User: A tryptophan sits among leucines and charged side chains on a mostly helical surface of a glutathione S-transferase family protein from Pseudomonadota. What does a 72-residue minibinder need at this site?

Target: MIDVYTWPTPNGHKVHIMLHETELEHNIHPINIQAGDQFGPEFLKISPNNKMPAIVDQDGPDGKSISVFESAAILLYLAEKTHRFMPQDARARVDVWQWLMFQMGTVGPMLGQAHHFNAYAPERVEREKIQYGIDRYVNESNRVYGVIDRRLQEAEWIAAGEYTIADMAIMPWLRNPDKQGVDISRYPNVERWRDHIWQRPQVLAALETLADQSRQSAAHSDKAWEILDGKTQSSQGGASD

Starting binder: QLTQLERNERLLATLMELLEKIRARLAERARRAANGDGDDDDDADADEEDRHRERFTVKAIKRLAERIAAQQ

In silico complex, binder last:
């Protein structure tokens, strides 16, 4: 049994997709990031970075429980556990690793900032005060989509010539291009590949994880703004009491 | 242990439930818009995402139903 501490964000959906594609039995434990659940003392024991997703696998290595945080580490763990969605050939594995790290180090951080500055922050801050940030991250988002589009012009899948955890890590971040200041029609290979994955029955089911709960929580926007803007995150981290 | 046909039939049932949930959300937001109750920007974004989900779920149902029929 795998306990999943998660929320319906692009990072959470990486794990939801992998669990559905592998058909692993799991329980969903909501970590409402708009309510600050990620700062709870019990959650910090399994995710010291105070971020979802995180898992506890009750049937881990040697039959003992194991906790794993970081979405890509979870994907790697589940791929090793199931022997699925990660090739065995050493050269193919390196290809999966490099695109997985591209997602973790570039795609997620940069597209997350673009979403924040382009779509979320203008509701609370005058656009003139943040326009440089908007332009910077929108430009970087378009560069990132271009990298992915050029890869997909020459390959059906992101890595290793097959559907892998690299695709599961990247695809959820490319579902809302308008929020990132990206016109998807400029990146037809991304659109084709993204929609191909999205149409998978297990992906459709995975993307419904907590969908109703997330929308209801957004109705309390003033508290959510303080939390998501990051003003309280450093004061509530595991390094401070 | 399930056969492939049994797995596909369970998956089809799951997708049909999913489609009902997606359509219920779209209908509720349409009702709120007609009554002036909704947050127009948030509801428009939610509708766009759910219209993608609806379209892809319908396609997946059709494809899966055809596979089930072929497996008889």
């Amino acid at each position: 049994m795998i306990d999943v501490y998660t929320w319906p964000t692009p990072n959470g959906h990486k794990v939801h997709i992998m669990l559905h594609e592998t058909e692993l039995e799991h329980n969903i434990h909501p970590i409402n990031i708009q309510a600050g659940d990620q700062f709870g003392p019990e959650f910090l024991k399994i995710s010291p970075n105070n971020k979802m997703p995180a898992i506890v696998d009750q049937d881990g290595p040697d039959g003992k429980s194991i906790s794993v945080f970081e979405s890509a580490a979870i994907l790697l763990y589940l791929a090793e556990k199931t022997h699925r969605f990660m090739p065995q050939d050493a050269r193919a594995r390196v290809d999966v690793w490099q695109w997985l790290m591209f997602q973790m180090g570039t795609v997620g951080p940069m597209l997350g900032q673009a979403h924040h500055f382009n779509a979320y922050a203008p509701e609370r801050v005058e656009r003139e005060k943040i326009q440089y940030g908007i332009d910077r991250y929108v430009n970087e988002s378009n560069r990132v989509y271009g990298v992915i589009d050029r890869r997909l012009q020459e390959a059906e899948w992101i890595a290793a010539g097959e559907y892998t955890i690299a695709d599961m890590a990247i695809m959820p971040w490319l579902r809302n291009p308008d929020k990132q200041g990206v016109d998807i029609s400029r990146y037809p290979n991304v659109e084709r590949w993204r929609d191909h994955i999205w149409q998978r029955p297990q992906v459709l089911a995975a993307l419904e994880t907590l969908a109703d709960q997330s929308r209801q929580s957004a109705a309390h926007s003033d508290k959510a703004w303080e939390i998501l803007d990051g003003k309280t995150q450093s004061s509530q981290g595991g390094a401070s009491d | 242990q399930l056969t492939q046909l049994e797995r596909n039939e369970r998956l089809l049932a799951t997708l049909m439930e999913l489609l009902e949930k997606i359509r219920a959300r779209l209908a509720e937001r349409a009702r709120r818009a007609a009554n002036g109750d909704g947050d127009d920007d948030d509801d428009a974004d939610a509708d766009e995402e759910d219209r993608h989900r609806e379209r892809f779920t319908v396609k997946a149902i059709k494809r899966l139903a055809e596979r089930i029929a072929a497996q008889q």

Expert: That tryptophan is the target's W198, touched by H52 and F56 from the binder's second helix. The first helix lays leucines against the target's P201 and L204, and salt bridges surround these contacts. Every structure and outcome here reflects how a prediction model sees the interface, and none is a laboratory measurement.

User: What happens to the binder with R29->E + R53->K?

Expert: Predicted affinity is lower. In helix 1, E29 removes a positive charge near the target's R215 but finds no lasting partner. In helix 2, R53 forms a salt bridge with target E208 and a hydrogen bond to the L207 backbone. Lysine gives up both, settling against the target's R175 and W198 and hydrogen bonding to N176. Those losses may outweigh the gains, which include a bridge from binder K21 to target D212.

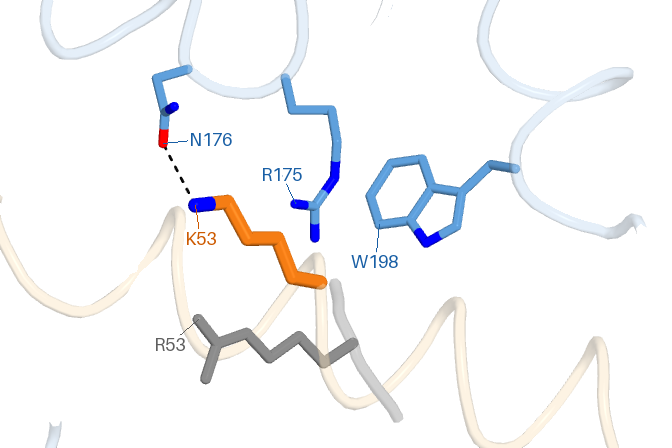
R53->K near target R175, N176 and W198, with the old binder overlaid on the new pose, the old side chain gray, the new orange and target residues blue. Throughout, dashed lines are the polar contacts of just the one model drawn; the description keeps to bonds found in a majority of the models.

User: How about D45->F + E49->Y + F56->N on the starting design?

Expert: This variant is far less likely to bind, by the model. It removes the acids that pair with the target's K179 and R175, along with the ring covering target D195, W198 and Q199. The binder cannot be placed reliably, so the new contacts are unknown, but losing these anchors together is a plausible cause.

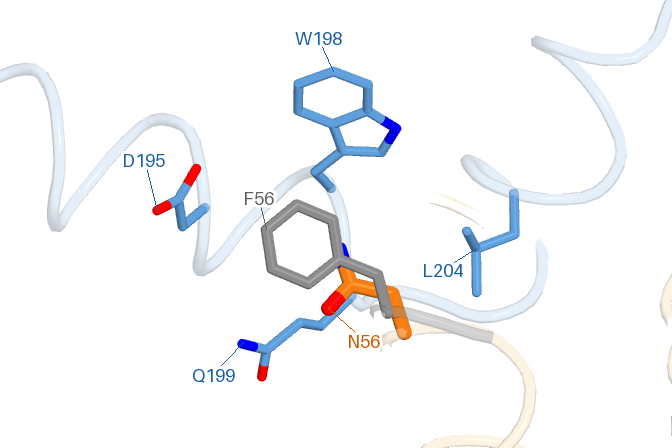
F56->N beside target D195, W198, Q199 and L204.

User: And D45->Y + E49->R?

Expert: Predicted binding is reduced relative to the start. Y45 still lies against the target's K179 and adds a hydrogen bond to N176, but cannot form a salt bridge. R49 puts a positive charge beside target R175, where glutamate offers attraction. This basic patch seems to prefer acidic partners.

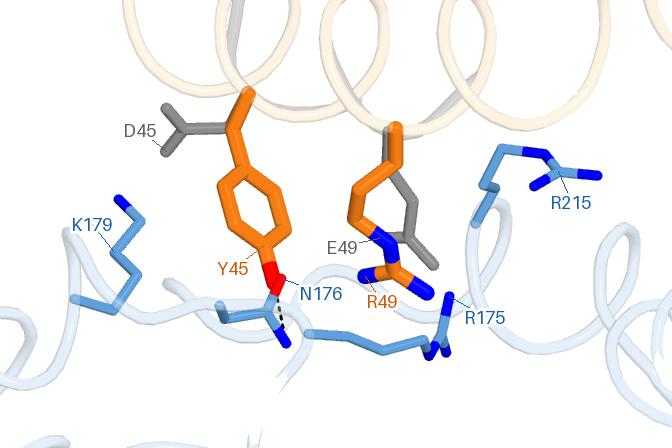
D45->Y + E49->R with target R175, N176, K179 and R215.

User: What does L15->Y + R29->Y do?

Expert: It makes predicted affinity much lower. Y15 touches the target's P201 and L204, as leucine does, and Y29 rests on target R215 without arginine's repulsion. However, binder R7 loses its salt bridge to target E23. A bulkier residue at 15 might shift helix 1, though the contacts hardly explain so large a drop.

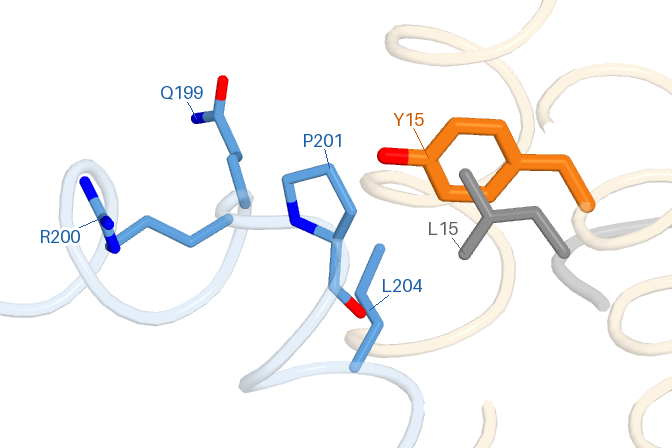
L15->Y among target Q199, R200, P201 and L204.

User: What comes of D45->E + A46->D + F56->L?

Expert: By the model, it is less likely to bind than the starting design. E45 preserves the bridge to target K179, while D46 only grazes target R215, which alanine contacts. L56 keeps the target's W198 and Q199 but no longer reaches D195. Thinner packing may be the cost, despite a new hydrogen bond from binder H52 to that aspartate.

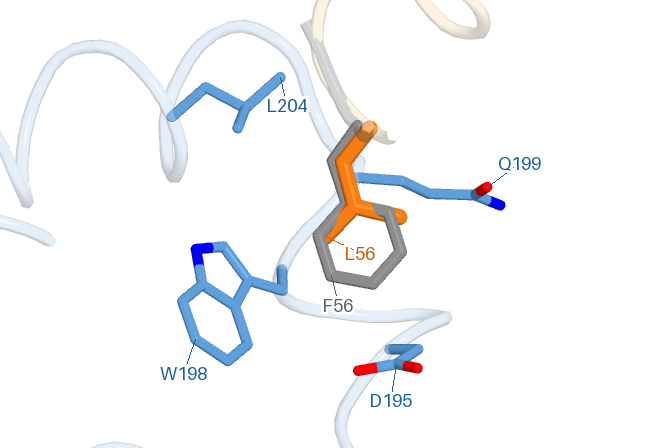
F56->L facing target D195, W198, Q199 and L204.

User: How does D45->F + A46->F + F56->N fare?

Expert: Predicted binding is reduced, so the start remains the best design so far. F46 extends alanine's contact with target R215 to A218, and N56 stays against target W198 and Q199 while losing D195. F45 touches the target's K179 but cannot pair with its charge, which may contribute to the decline.

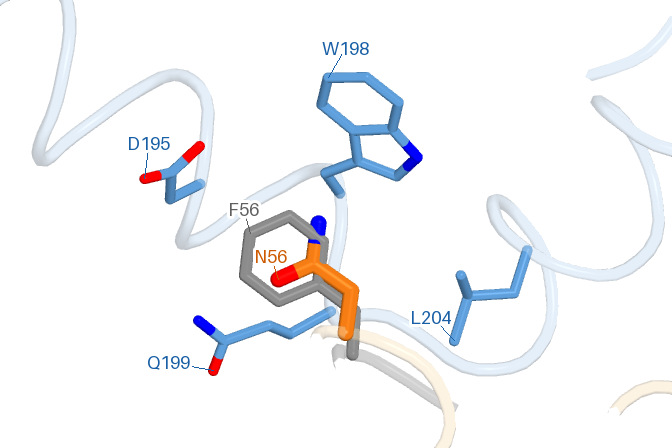
F56->N shown with target D195, W198, Q199 and L204.

User: What about A46->F + R53->M + F56->N?

Expert: Predicted affinity is higher, and all three substitutions carry forward. M53 gives up arginine's polar bonds, but also its repulsion with the target's R175 and R215, and nestles against target W198, L204 and L207. A flexible, nonpolar side chain suits that hydrophobic cluster. F46 again spans target R215 and A218, while N56 now hydrogen bonds to the target's W198 backbone and reaches L204.

The previous step also contains F46 and N56, so the difference lies in adding M53, keeping D45, or both.

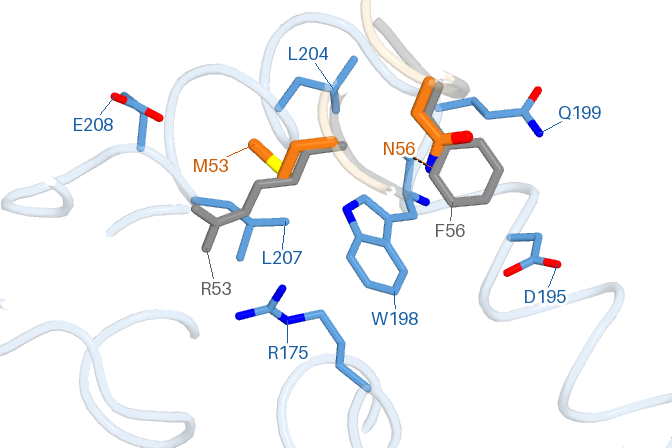
R53->M + F56->N amid target R175, D195, W198, Q199, L204, L207 and E208.

User: On that design, what does Q4->R + H52->R do?

Expert: Predicted binding is essentially unchanged, and neither substitution is kept. Binder position 4 has no stable contact either way. R52 lies on the target's W198, as histidine does, and brings its charge near target R194 with no evident net cost.

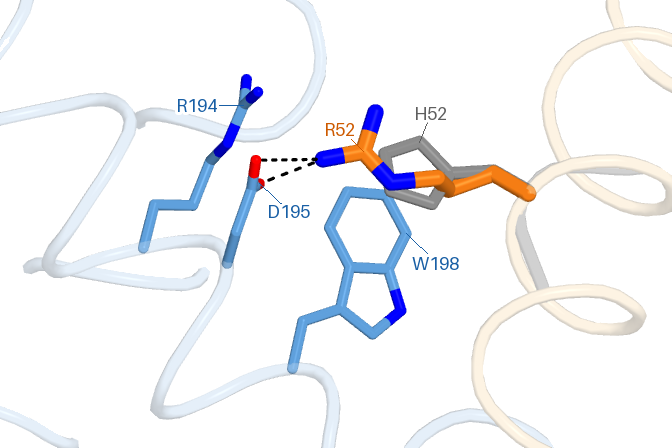
H52->R next to target R194, D195 and W198.

User: And H52->F + T57->V?

Expert: Predicted affinity is far lower. F52 retains contact with target W198, and V57 meets target L204, which threonine only brushes. Elsewhere, binder L18 loses that same leucine, N56 loses its backbone hydrogen bond, and D50 approaches the like-charged target E208. The added hydrophobic groups may disturb how both helices sit.

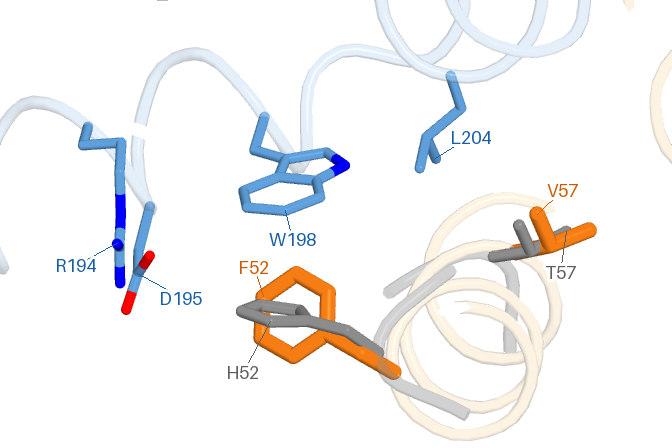
H52->F + T57->V with target R194, D195, W198 and L204.

User: How does L18->V + H52->R compare?

Expert: Predicted binding is improved, making this the best design so far. The smaller V18 keeps the target's E208 and lets go of L204. R52 remains on target W198 and near R194, but now also forms a salt bridge with D195. That bridge is absent with Q4->R + H52->R, so valine may allow a fit that brings the charges together. Neither substitution is tested alone, and both are kept.

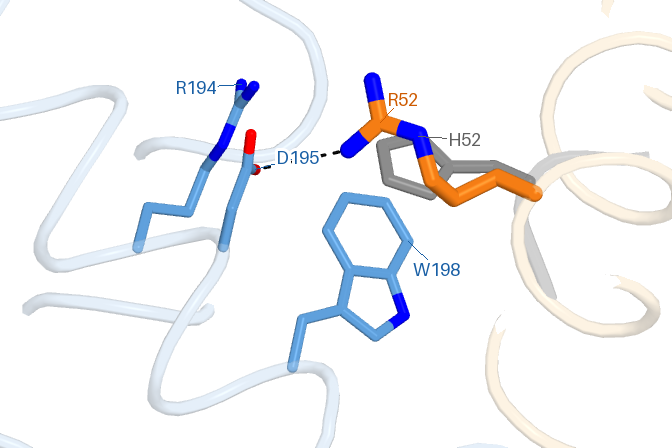
H52->R alongside target R194, D195 and W198.

User: From there, what follows R7->H + A60->L + R63->N?

Expert: The model rates it much less likely to bind. H7 gives up the salt bridge to target E23, and N63 loses a faint contact with target Q199. L60 presses on the target's P201 and L204, which alanine scarcely reaches, while binder N56 loses its backbone hydrogen bond. The missing bridge, crowding by leucine, or both could be responsible.

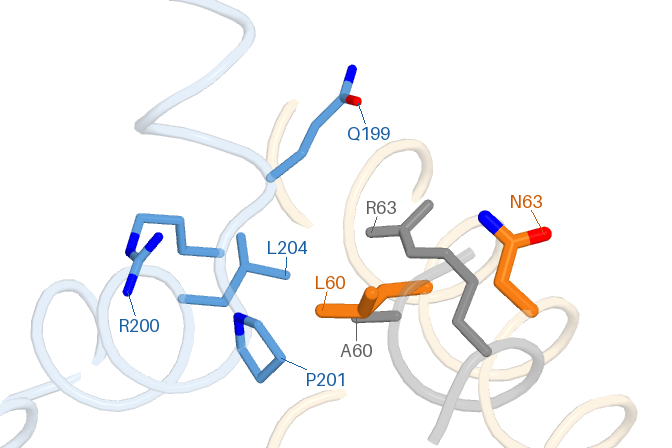
A60->L + R63->N near target Q199, R200, P201 and L204.

User: What is the result of R29->W + D50->E + T57->F?

Expert: Predicted affinity is lower than for the best design so far. W29 removes a like charge near target R215 but hardly touches it. E50 loses aspartate's bridge to that arginine and sits near the acidic target E208. F57 reaches the target's L204 and E208, while binder M53 slips off target L207. Even a substitution that conserves charge can apparently misplace it.

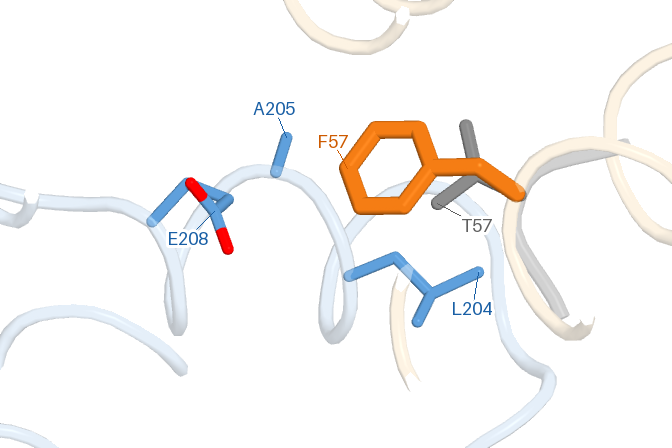
T57->F beside target L204, A205 and E208.

User: What about E49->Y + M53->R?

Expert: This step reduces predicted binding. Y49 trades salt bridges with the target's R175 and R215 for packing and a hydrogen bond at N176. R53 regains its bond to the target's L207 backbone but lacks methionine's hydrophobic contacts, and binder D50 also loses its bridge. That fits a preference for E49 and M53, without separating their contributions.

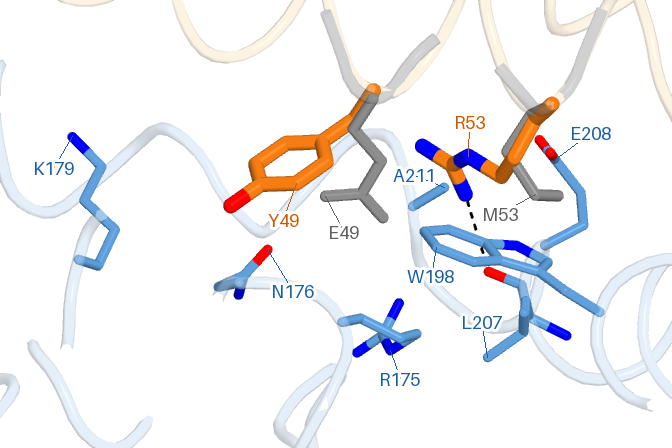
E49->Y + M53->R among target R175, N176, K179, W198, L207, E208 and A211.

User: And T14->N + N56->W?

Expert: It is about as likely to bind, by the model, and is not carried forward. Binder position 14 stays marginal. W56 spreads across the target's D195, W198, Q199 and L204, but asparagine's backbone hydrogen bond disappears, as do binder R52's salt bridge and M53's contact with target L207. Broader packing seems to balance those losses.

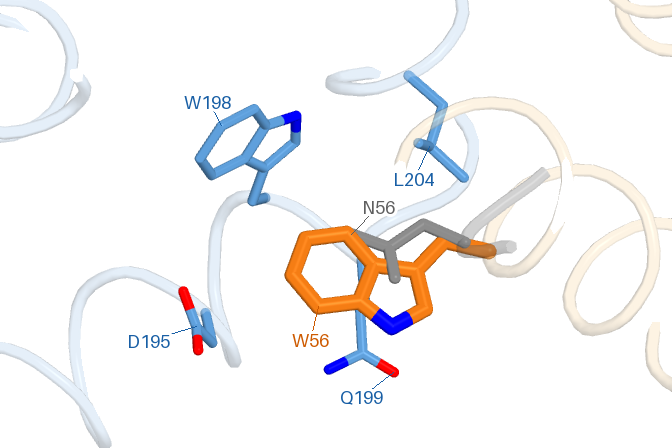
N56->W against target D195, W198, Q199 and L204.

User: What does R7->L + L15->R + K21->R give?

Expert: Predicted binding is greatly reduced, with no dependable placement from which to read contacts. Leucine cannot replace R7's salt bridge to target E23, and R15 introduces charge where leucine covers target P201. These seem likelier causes than the conservative change at K21, which only skims target E208 and D212.

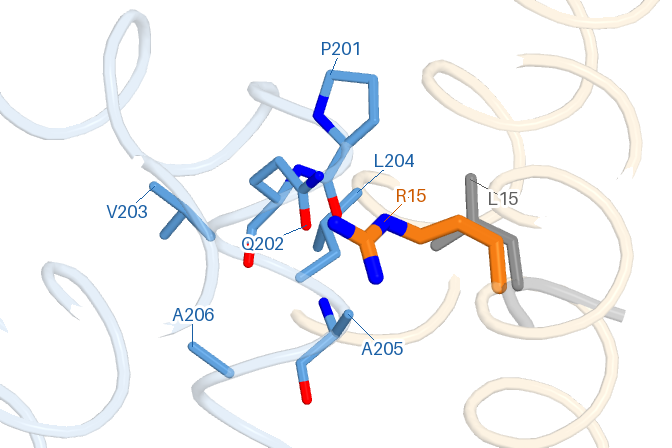
L15->R, overlaid on the earlier design's pose, with target residues P201 through A206.

User: How about R7->K + D42->H + R52->V?

Expert: Predicted affinity is about the same, so the best design so far stands. K7 maintains the bridge to target E23, and H42 loses only glancing contacts with target A218 and H220. V52 still covers the target's W198, shedding both the attraction to D195 and the repulsion from R194, which may roughly cancel.

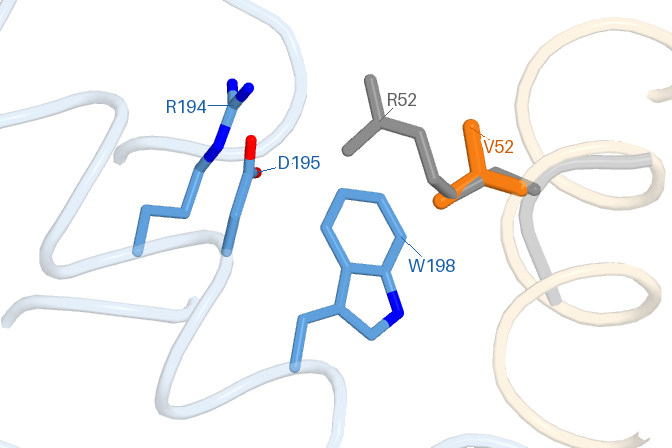
R52->V with target R194, D195 and W198.

User: Which design is best overall?

Expert: The one carrying L18->V + A46->F + H52->R + R53->M + F56->N. Its predicted affinity is higher than the starting design's, and its interface is modelled with confidence.

Final binder: QLTQLERNERLLATLMEVLEKIRARLAERARRAANGDGDDDDDADFDEEDRRMERNTVKAIKRLAERIAAQQ

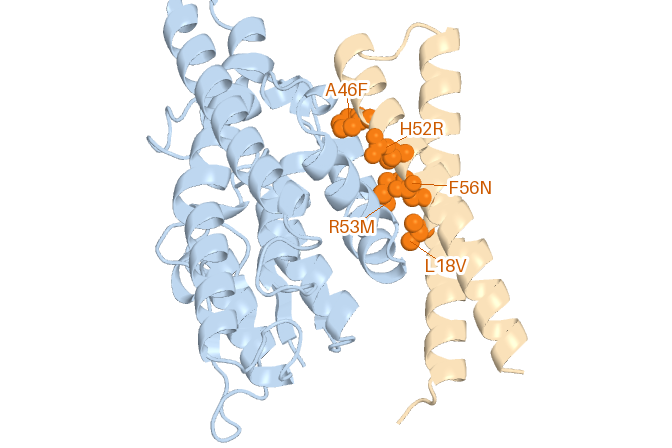
The final complex, with the target pale blue, the binder pale orange and side chains that differ from the start as orange spheres.

User: What does this target want from a binder?

Expert: The predictions favor a hydrophobic center ringed by matched charges, though every step combines substitutions, so preferences at single positions are inferred. At the center, binder M53 supplies a flexible, nonpolar side chain for the target's W198, L204 and L207. Position 56 can offer asparagine's hydrogen bond or tryptophan's broad surface. Position 52 covers target W198, with arginine or valine both tolerated. Binder L11 and L15 cover target P201, compact V18 meets target E208, and F46 lies across target R215 and A218.

Around the rim, the predictions favor acids at binder positions 45, 49 and 50 for the target's K179, R175 and R215, and arginine or lysine at 7 for target E23. Binder R25 bridges to target E208 and D212, although no step varies it.

They disfavor designs that strip those rim charges, put tyrosine or arginine at 15, or add hydrophobic bulk at 57 or 60, where new contacts come with the loss of existing ones elsewhere.